Target: DinB-like domain-containing protein, MTDTAPRTPADAVTAMVDHVLTLAATWPNWDGKLAHVDDRVYTPHKAIRRVADHLIDHLAELEARLAGEEPRPDHWHASTVTTEADLAPFTPQDFDEARSRLTRLARIWANRLDALSDDQLDDSPGEGWSFRELAHHLEGSTYYADAVGDLS

Starting binder, a nanobody: QVQLVESGGGVVQPGRSLRLSCAASGSTSGLILMGWYRQAPGKQRELVASIIVSKGTTNYADSVKGRFTISRDNSKNTMYLQMNSLKPEDTAVYYCYAFAVDTDPGGRPREGDYWGQGTQVTVSS

Predicted structure:
């Protein structure tokens, strides 16, 4: 049963990670077939890596802005590329590691977002996203897990 | 641009062996995965076996584990599928597959799937 109230920014990030981990729990069943979506290739390992990269890089952006500093641009050209590590089997140990890492990142995000007032969340930097918009952007990271899908 | 050429298909009796070969040519420096797929009449194409190019890590469909062996000769850019204890259910067109990651001169990454023409394997009495 879904809550009809709007999600807070913290809940949006938490819900994204919960969705990713629900799917990832099935990925030890992965047979090695590459998932082709929108002219891109995904695997269980790649999906986890892409989600984690988004959480990490945007956290760096958030922390720089809160410190009054200009965020440094990321250099994402390699992140979209499938690596040999992405092609490896996805084991129960890989799932345990992914769950630990993503859960801790989601908690960091939730704590930071919950500490901000509505004015701070909605403050626009001009050419970028407000923090509320950034949380919504992160919510879209379910795309990477959905590309691999439910493998039960 | 990678070109894949299979060989080694044929008609054999159950219990016999065949060895498929796939030679890769062209821009092969970006290859990171090679494999074999098969498609029986009226069925979807399925992964049979794959090998990660640099590490040699292999993966097999459950239906062929213990009977089929994938290997690769790095010096010749040639992949093999040794198919032992063949069964009628192994009858299919077998396709060589490769996945490559290249960087164009402008620095943009490109991923590509490459398929061979297929070779028929028929296992019947």
């Amino acid at each position: 049963m879904t809550d009809t109230a709007p999600r807070t920014p913290a809940d949006a990030v938490t819900a994204m990670v919960d969705h990713v981990l629900t799917l990832a729990a099935t990925w030890p069943n992965w047979d090695g077939k590459l998932a082709h979506v929108d002219d891109r290739v995904y695997t269980p390992h790649k999906a986890i890596r892409r989600v984690a990269d988004h959480l990490i890089d945007h956290l760096a952006e958030l922390e720089a802005r809160l410190a009054g500093e200009e965020p440094r641009p990321d250099h994402w050209h390699a992140s979209t590329v499938t690596t040999e590590a992405d092609l490896a089997p996805f084991t129960p140990q890989d799932f345990d590691e992914a769950r630990s890492r993503l859960t801790r990142l989601a908690r960091i995000w939730a704590n930071r977002l919950d500490a901000l007032s509505d004015d701070q969340l909605d403050d626009s930097p001009g050419e970028g996203w407000s923090f509320r918009e950034l949380a919504h952007h992160l919510e879209g990271s379910t795309y990477y897990a959905d590309a691999v899908g439910d493998l039960s | 641009q990678v070109q894949l050429v299979e060989s080694g298909g044929g008609v054999v009796q159950p219990g016999r062996s065949l060895r498929l070969s796939c030679a890769a040519s062209g821009s092969t420096s970006g290859l990171i995965l090679m494999g074999w797929y098969r498609q029986a009449p009226g069925k979807q194409r399925e992964l049979v076996a794959s090998i990660i190019v640099s590490k040699g890590t292999t993966n097999y469909a459950d239906s062929v584990k213990g009977r089929f062996t994938i290997s690769r000769d790095n010096s010749k850019n040639t992949m093999y599928l040794q198919m032992n204890s063949l069964k009628p259910e192994d009858t299919a067109v077998y396709y060589c597959y490769a996945f490559a990651v290249d960087t164009d001169p402008g620095g943009r990454p490109r991923e590509g799937d490459y398929w061979g023409q297929g070779t028929q394997v028929t296992v019947s009495s």

Both the structures and the binding effects described here were computed with a predictive model, not measured in an experiment. Residues are numbered sequentially along each chain as shown.

### Variant L33I

The substitution L33I, in CDR1 of the nanobody, is predicted to weaken binding by a large margin relative to the starting design, which remained the parent. Leu33 had made a nonpolar contact with Leu34, in a loop of the target. With Ile33 the model could not place the interface with confidence, so no replacement contacts can be described. Leucine and isoleucine are equally greasy and equal in size, so the difference may lie in the shape of the branched side chain, though the contacts alone do not establish this.

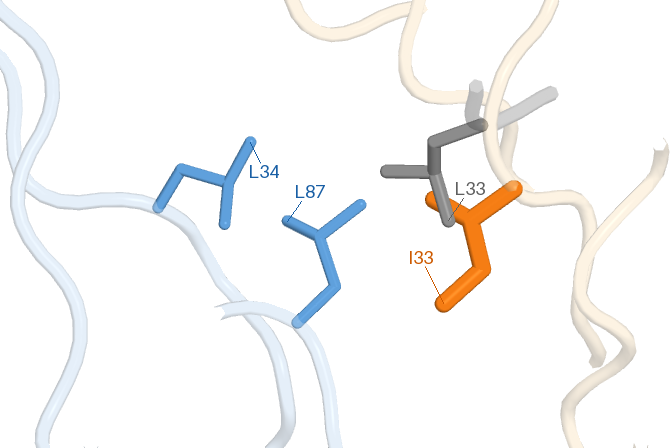
Close-up of L33I, with the old side chain in gray, the new one in orange and target residues Leu34 and Leu87 in blue. Each close-up shows one of several predicted models, with close polar atoms joined by dashes; the text follows the consensus of the predictions, so the two can differ.

### Variant Y97T

Y97T, in CDR3, left predicted affinity about where it was, and the parent was retained. Tyr97 had only grazed the target's Leu34 and His36, and the smaller Thr97 made no lasting contact with the target at all. The near-neutral result is consistent with how little the tyrosine contributed in this parent's modelled pose.

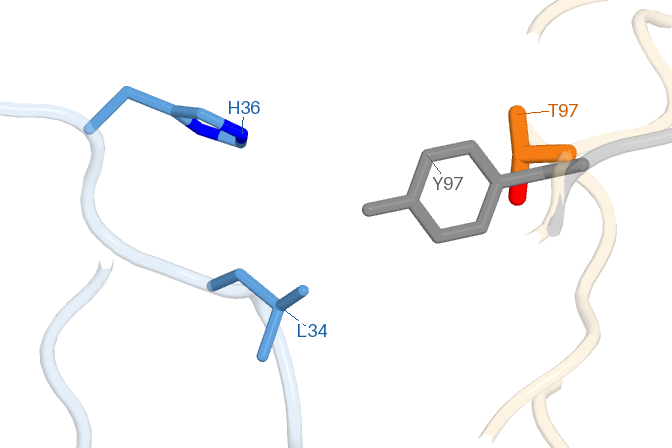
Close-up of Y97T, with target residues Leu34 and His36.

### Variant P109L

For P109L, also in CDR3, the calculation found essentially no change, and the substitution was not carried forward. Pro109 had rested against Val81, in a loop of the target. Leu109 kept that contact and added one with Ala78, while the neighboring binder residue Glu111 also came to touch Val81. These extra nonpolar contacts brought no clear predicted gain, and the contact pattern does not show why.

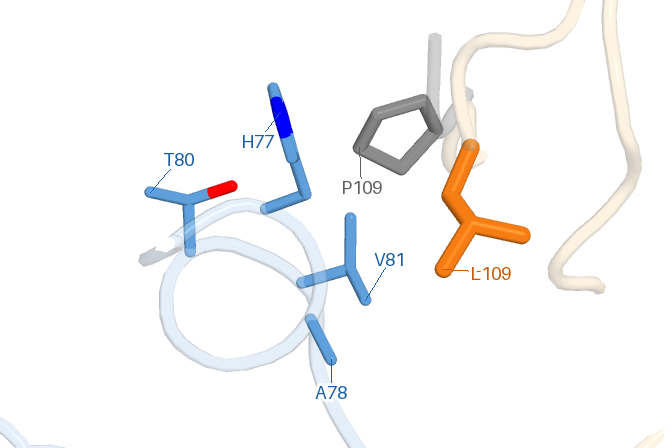
Close-up of P109L, with target residues His77, Ala78, Thr80 and Val81.

### Variant Y97F

Y97F is expected to reduce affinity, and the parent stayed in place. The only chemical difference is the loss of the tyrosine hydroxyl. Phe97 in fact made a firmer contact with the target's Leu34 than Tyr97 had, but no longer touched His36. The contacts do not explain the result: a closer nonpolar contact would ordinarily be welcome, and the contact lost at His36 had been slight.

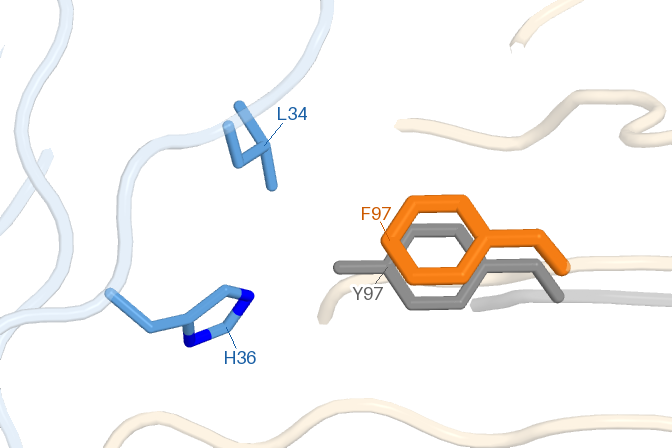
Close-up of Y97F, with target residues Leu34 and His36.

### Variant I52H

I52H, in CDR2, is strongly disfavored by the calculation, so the parent was unchanged. Ile52 had lain against Glu84 and Leu87, both on a helix of the target. With His52 the model no longer offered a reliable arrangement of the interface. A likely reason is polarity: histidine is a poorer partner than isoleucine for the nonpolar side chain of Leu87.

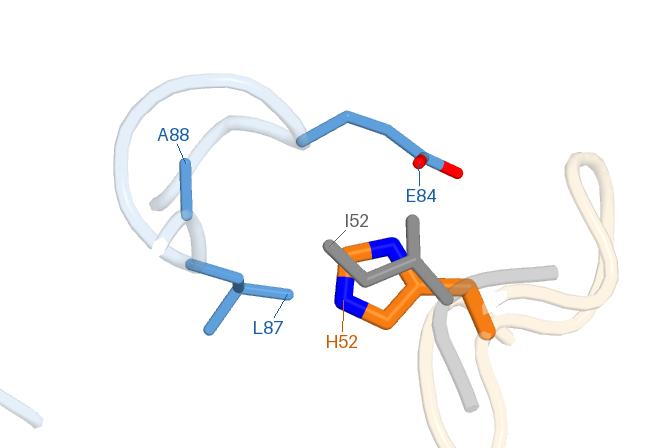
Close-up of I52H, with target residues Glu84, Leu87 and Ala88.

### Variant E111S

With E111S, in CDR3, the modelled interface deteriorates severely, and the substitution was dropped. Glu111 had formed a salt bridge with the target's Lys46 and hydrogen bonds with both the side chain and the backbone of Thr82. No trustworthy pose was obtained for Ser111. Serine is short and uncharged, so it cannot form a salt bridge with Lys46, and this loss probably accounts for at least part of the predicted drop.

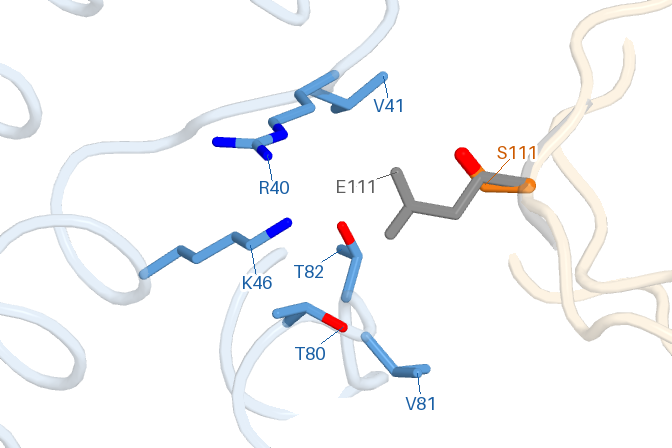
Close-up of E111S, with the variant laid onto the earlier design's pose and target residues Arg40, Val41, Lys46, Thr80, Val81 and Thr82 shown.

### Variant F99L

F99L, in CDR3, is predicted to strengthen binding by a large margin, and the variant became the new parent. Phe99 had contacted Leu34, Val41 and Thr82 of the target; Leu99 kept Val41 and Thr82 but released Leu34. Tyr97 of the binder took up that place, now lying against Leu34 and hydrogen-bonding to His36, and the backbone of the binder's Arg45 gained a hydrogen bond to Lys33. In exchange, the backbone hydrogen bond from Ser54 to Glu84 and the packing of Asp113 on His36 were lost. One plausible reading is that the smaller nonpolar side chain left room for Tyr97 to engage.

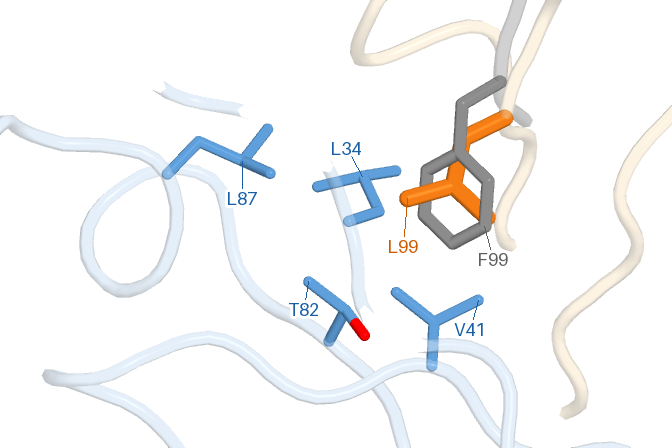
Close-up of F99L, with target residues Leu34, Val41, Thr82 and Leu87.

### Variant L33F

L33F, made in the parent now carrying Leu99, produced no meaningful shift in predicted affinity, and Leu33 was kept. In this parent Leu33 touched both Leu34 and Leu87 of the target, and Phe33 preserved both contacts. Around it, the binder's Tyr37 gained a contact with Lys33, while Tyr97 lost its hydrogen bond to His36 and Pro109 its contact with His77. The even result fits a swap of one nonpolar side chain for another that reaches the same two leucines.

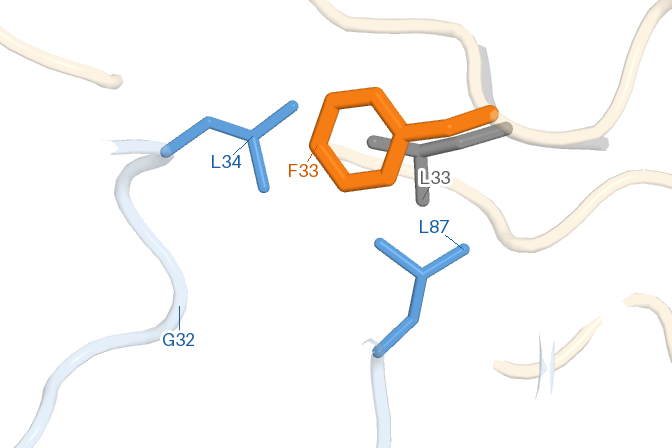
Close-up of L33F, with target residues Gly32, Leu34 and Leu87.

### Variant R110S

R110S, in CDR3, is expected to leave affinity much as it was, and the parent was not replaced. Arg110 had made only a passing contact with the target's Val81, and Ser110 did the same. Removing a long, positively charged side chain made little predicted difference, probably because that side chain had no substantial partner on the target.

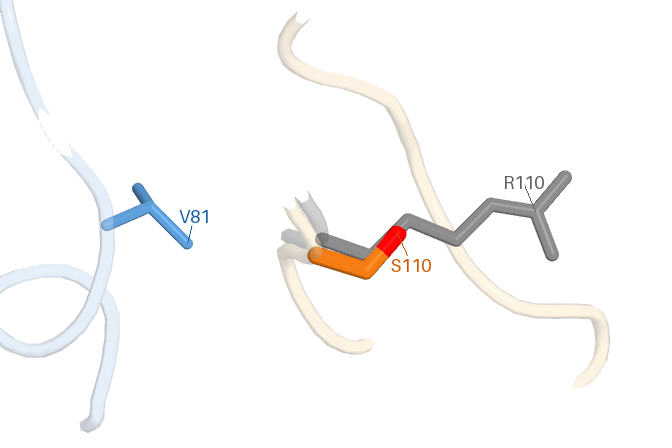
Close-up of R110S, with target residue Val81.

### Variant D113Q

D113Q, near the end of CDR3, is predicted to enhance affinity, and the substitution was carried forward alongside Leu99. Asp113 had hydrogen-bonded to His36, on a strand of the target. Gln113 kept that bond, added one to the backbone of Asp39 and packed on Val41. Elsewhere Ile32 reached Thr83, and Tyr37 both packed on and hydrogen-bonded to His36, whereas the hydrogen bonds of Arg45 to Lys33 and of Tyr97 to His36 were lost, as was the contact of Leu47 with Gly32. Replacing a negatively charged side chain with a neutral one may help because the target's own Asp39 lies close by.

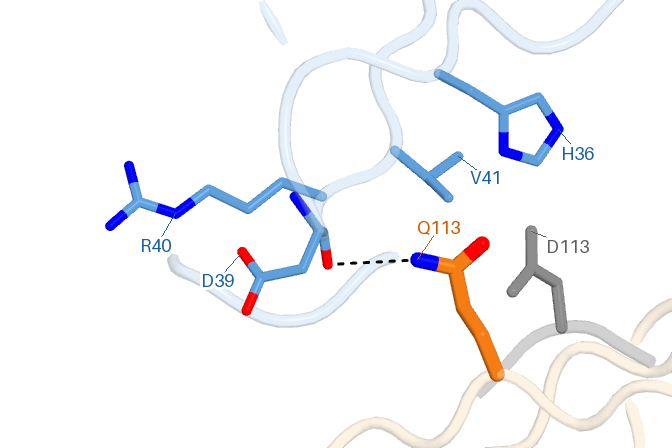
Close-up of D113Q, with target residues His36, Asp39, Arg40 and Val41.

### Variant L99N

L99N, tested in the parent with Leu99 and Gln113, is predicted to weaken binding greatly, and Leu99 was retained. Leu99 had packed on Thr82 of the target, whereas Asn99 only skimmed Leu34, Val41 and Thr82. The change also cost Ile32 its contact with Thr83 and Gln113 its hydrogen bonds to His36 and the Asp39 backbone. Asparagine is close to leucine in size but polar, which suggests that this position needs a nonpolar side chain.

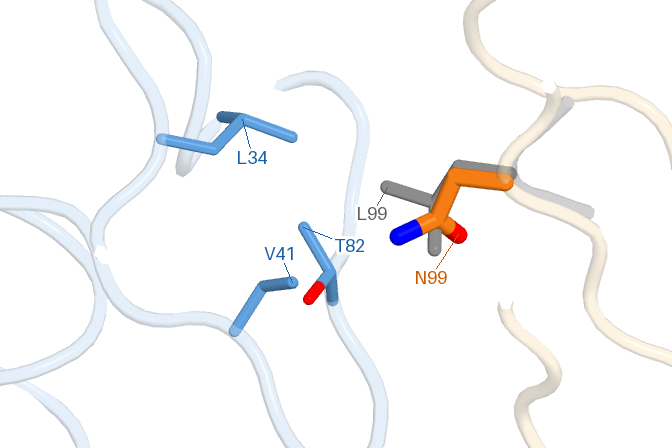
Close-up of L99N, with target residues Leu34, Val41 and Thr82.

### Variant E111K

E111K is another substitution that the calculation heavily disfavored, and the parent stood. Glu111 still held its salt bridge with Lys46 and its hydrogen bonds to the side chain and backbone of Thr82, and it also packed on Val81 and Thr82. The model found no dependable pose with Lys111. Reversing the charge would set one positive side chain against another at Lys46, a likely source of repulsion.

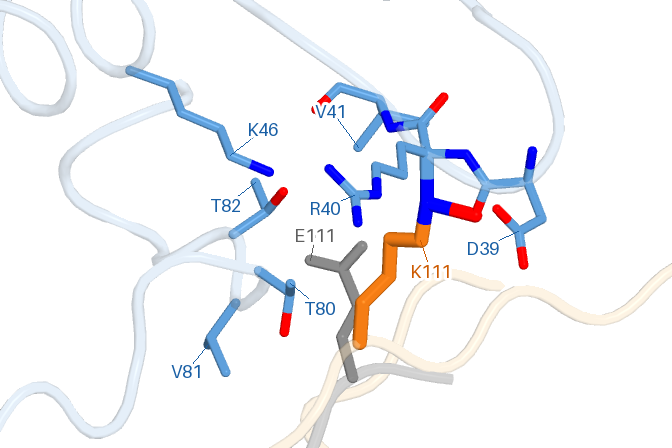
Close-up of E111K, with target residues Asp39, Arg40, Val41, Lys46, Thr80, Val81 and Thr82.

### Variant Y97H

With Y97H, predicted affinity falls, and Tyr97 was kept. In this parent Tyr97 packed on Leu34 and His36 of the target; His97 retained only a faint contact with Leu34. Also lost were the packing of Ile32 on Thr83 and of Tyr37 on His36, and the hydrogen bond from Gln113 to the Asp39 backbone. The smaller, more polar ring of histidine probably fills this site less well than tyrosine.

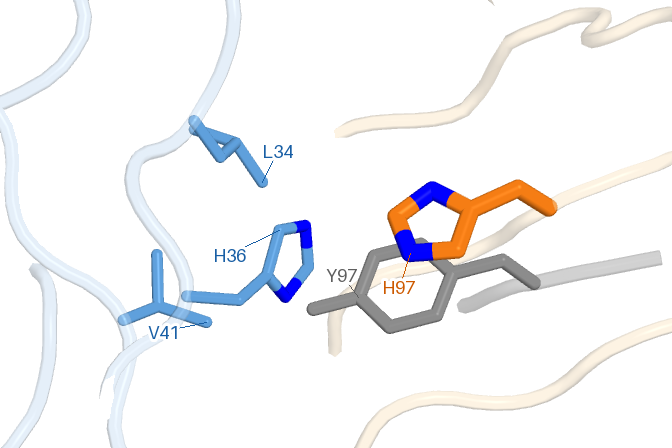
Close-up of Y97H, with target residues Leu34, His36 and Val41.

### Variant Q113N

Q113N is predicted to bind about as well as the parent, and Gln113 stayed. Asn113 kept the hydrogen bond to the backbone of the target's Asp39 but gave up both the hydrogen bond to His36 and the packing on Val41. Asparagine carries the same neutral amide on a shorter side chain, so the extra reach of glutamine seems to matter little to the prediction.

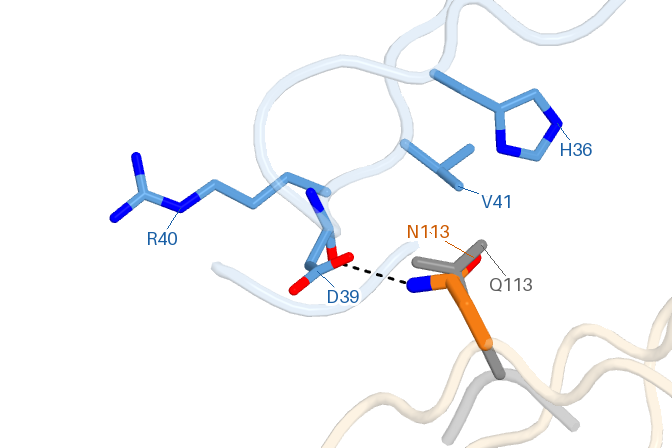
Close-up of Q113N, with target residues His36, Asp39, Arg40 and Val41.

### Variant Y97R

Y97R is expected to reduce affinity sharply, and the parent was left as it was. Arg97 still packed on Leu34 and His36 and even gained a hydrogen bond to His36, while Pro109 picked up a contact with His77. Against this, Ile32 lost Thr83, and Tyr37 lost both its packing and its hydrogen bond at His36. These losses seem modest for so large a predicted effect. The added positive charge, near the target's Lys33, may contribute, but the contacts do not settle the matter.

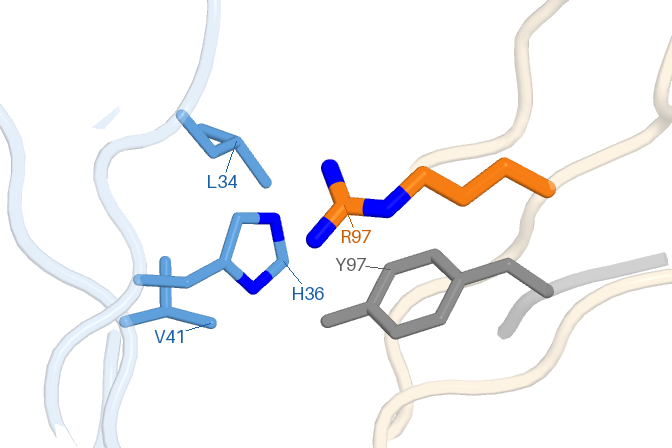
Close-up of Y97R, with target residues Leu34, His36 and Val41.

### Final design

The best design overall carries F99L and D113Q, and is predicted to bind far more strongly than the starting nanobody: QVQLVESGGGVVQPGRSLRLSCAASGSTSGLILMGWYRQAPGKQRELVASIIVSKGTTNYADSVKGRFTISRDNSKNTMYLQMNSLKPEDTAVYYCYALAVDTDPGGRPREGQYWGQGTQVTVSS

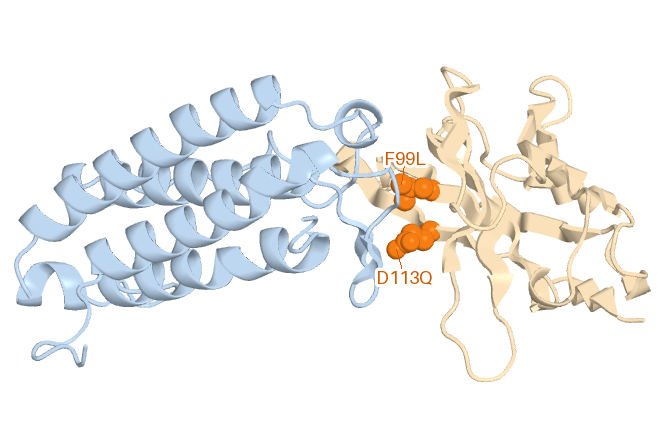
The whole final complex, with the target in pale blue, the binder in pale orange and the side chains that differ from the start, Leu99 and Gln113, as orange spheres.

### What this target wants from a binder

The predictions favor a nonpolar patch flanked by well-placed polar groups. At position 99, which faces Thr82 and lies near Val41, they favor leucine over the larger phenylalanine and strongly over polar asparagine. Position 52, against Glu84 and Leu87, favors isoleucine over histidine. Position 33, near Leu34 and Leu87, accepts leucine or phenylalanine; isoleucine was strongly disfavored, though it was tried only in the starting design.

Position 111 calls for a negative charge to pair with Lys46, along with hydrogen bonding to Thr82. Both a short neutral side chain and a positive one were heavily disfavored there. At position 113, near His36 and Asp39, a neutral amide is preferred to aspartate, and glutamine and asparagine are nearly interchangeable.

Tyrosine is the safest choice at position 97, beside Leu34 and His36. Phenylalanine, histidine and especially arginine were predicted to be worse. Threonine was tolerated, but only in the starting design, where the tyrosine was barely engaged, so its effect in the final design is unknown.

Positions 109 and 110 appear permissive, since leucine and serine, respectively, changed little. Ile32, Tyr37, Ser54 and Asn59 also contact the target in the final model, but they were never varied, so their importance remains untested. Above all, the predictions advise against placing polar side chains at positions 52 and 99, and against losing the negative charge at position 111.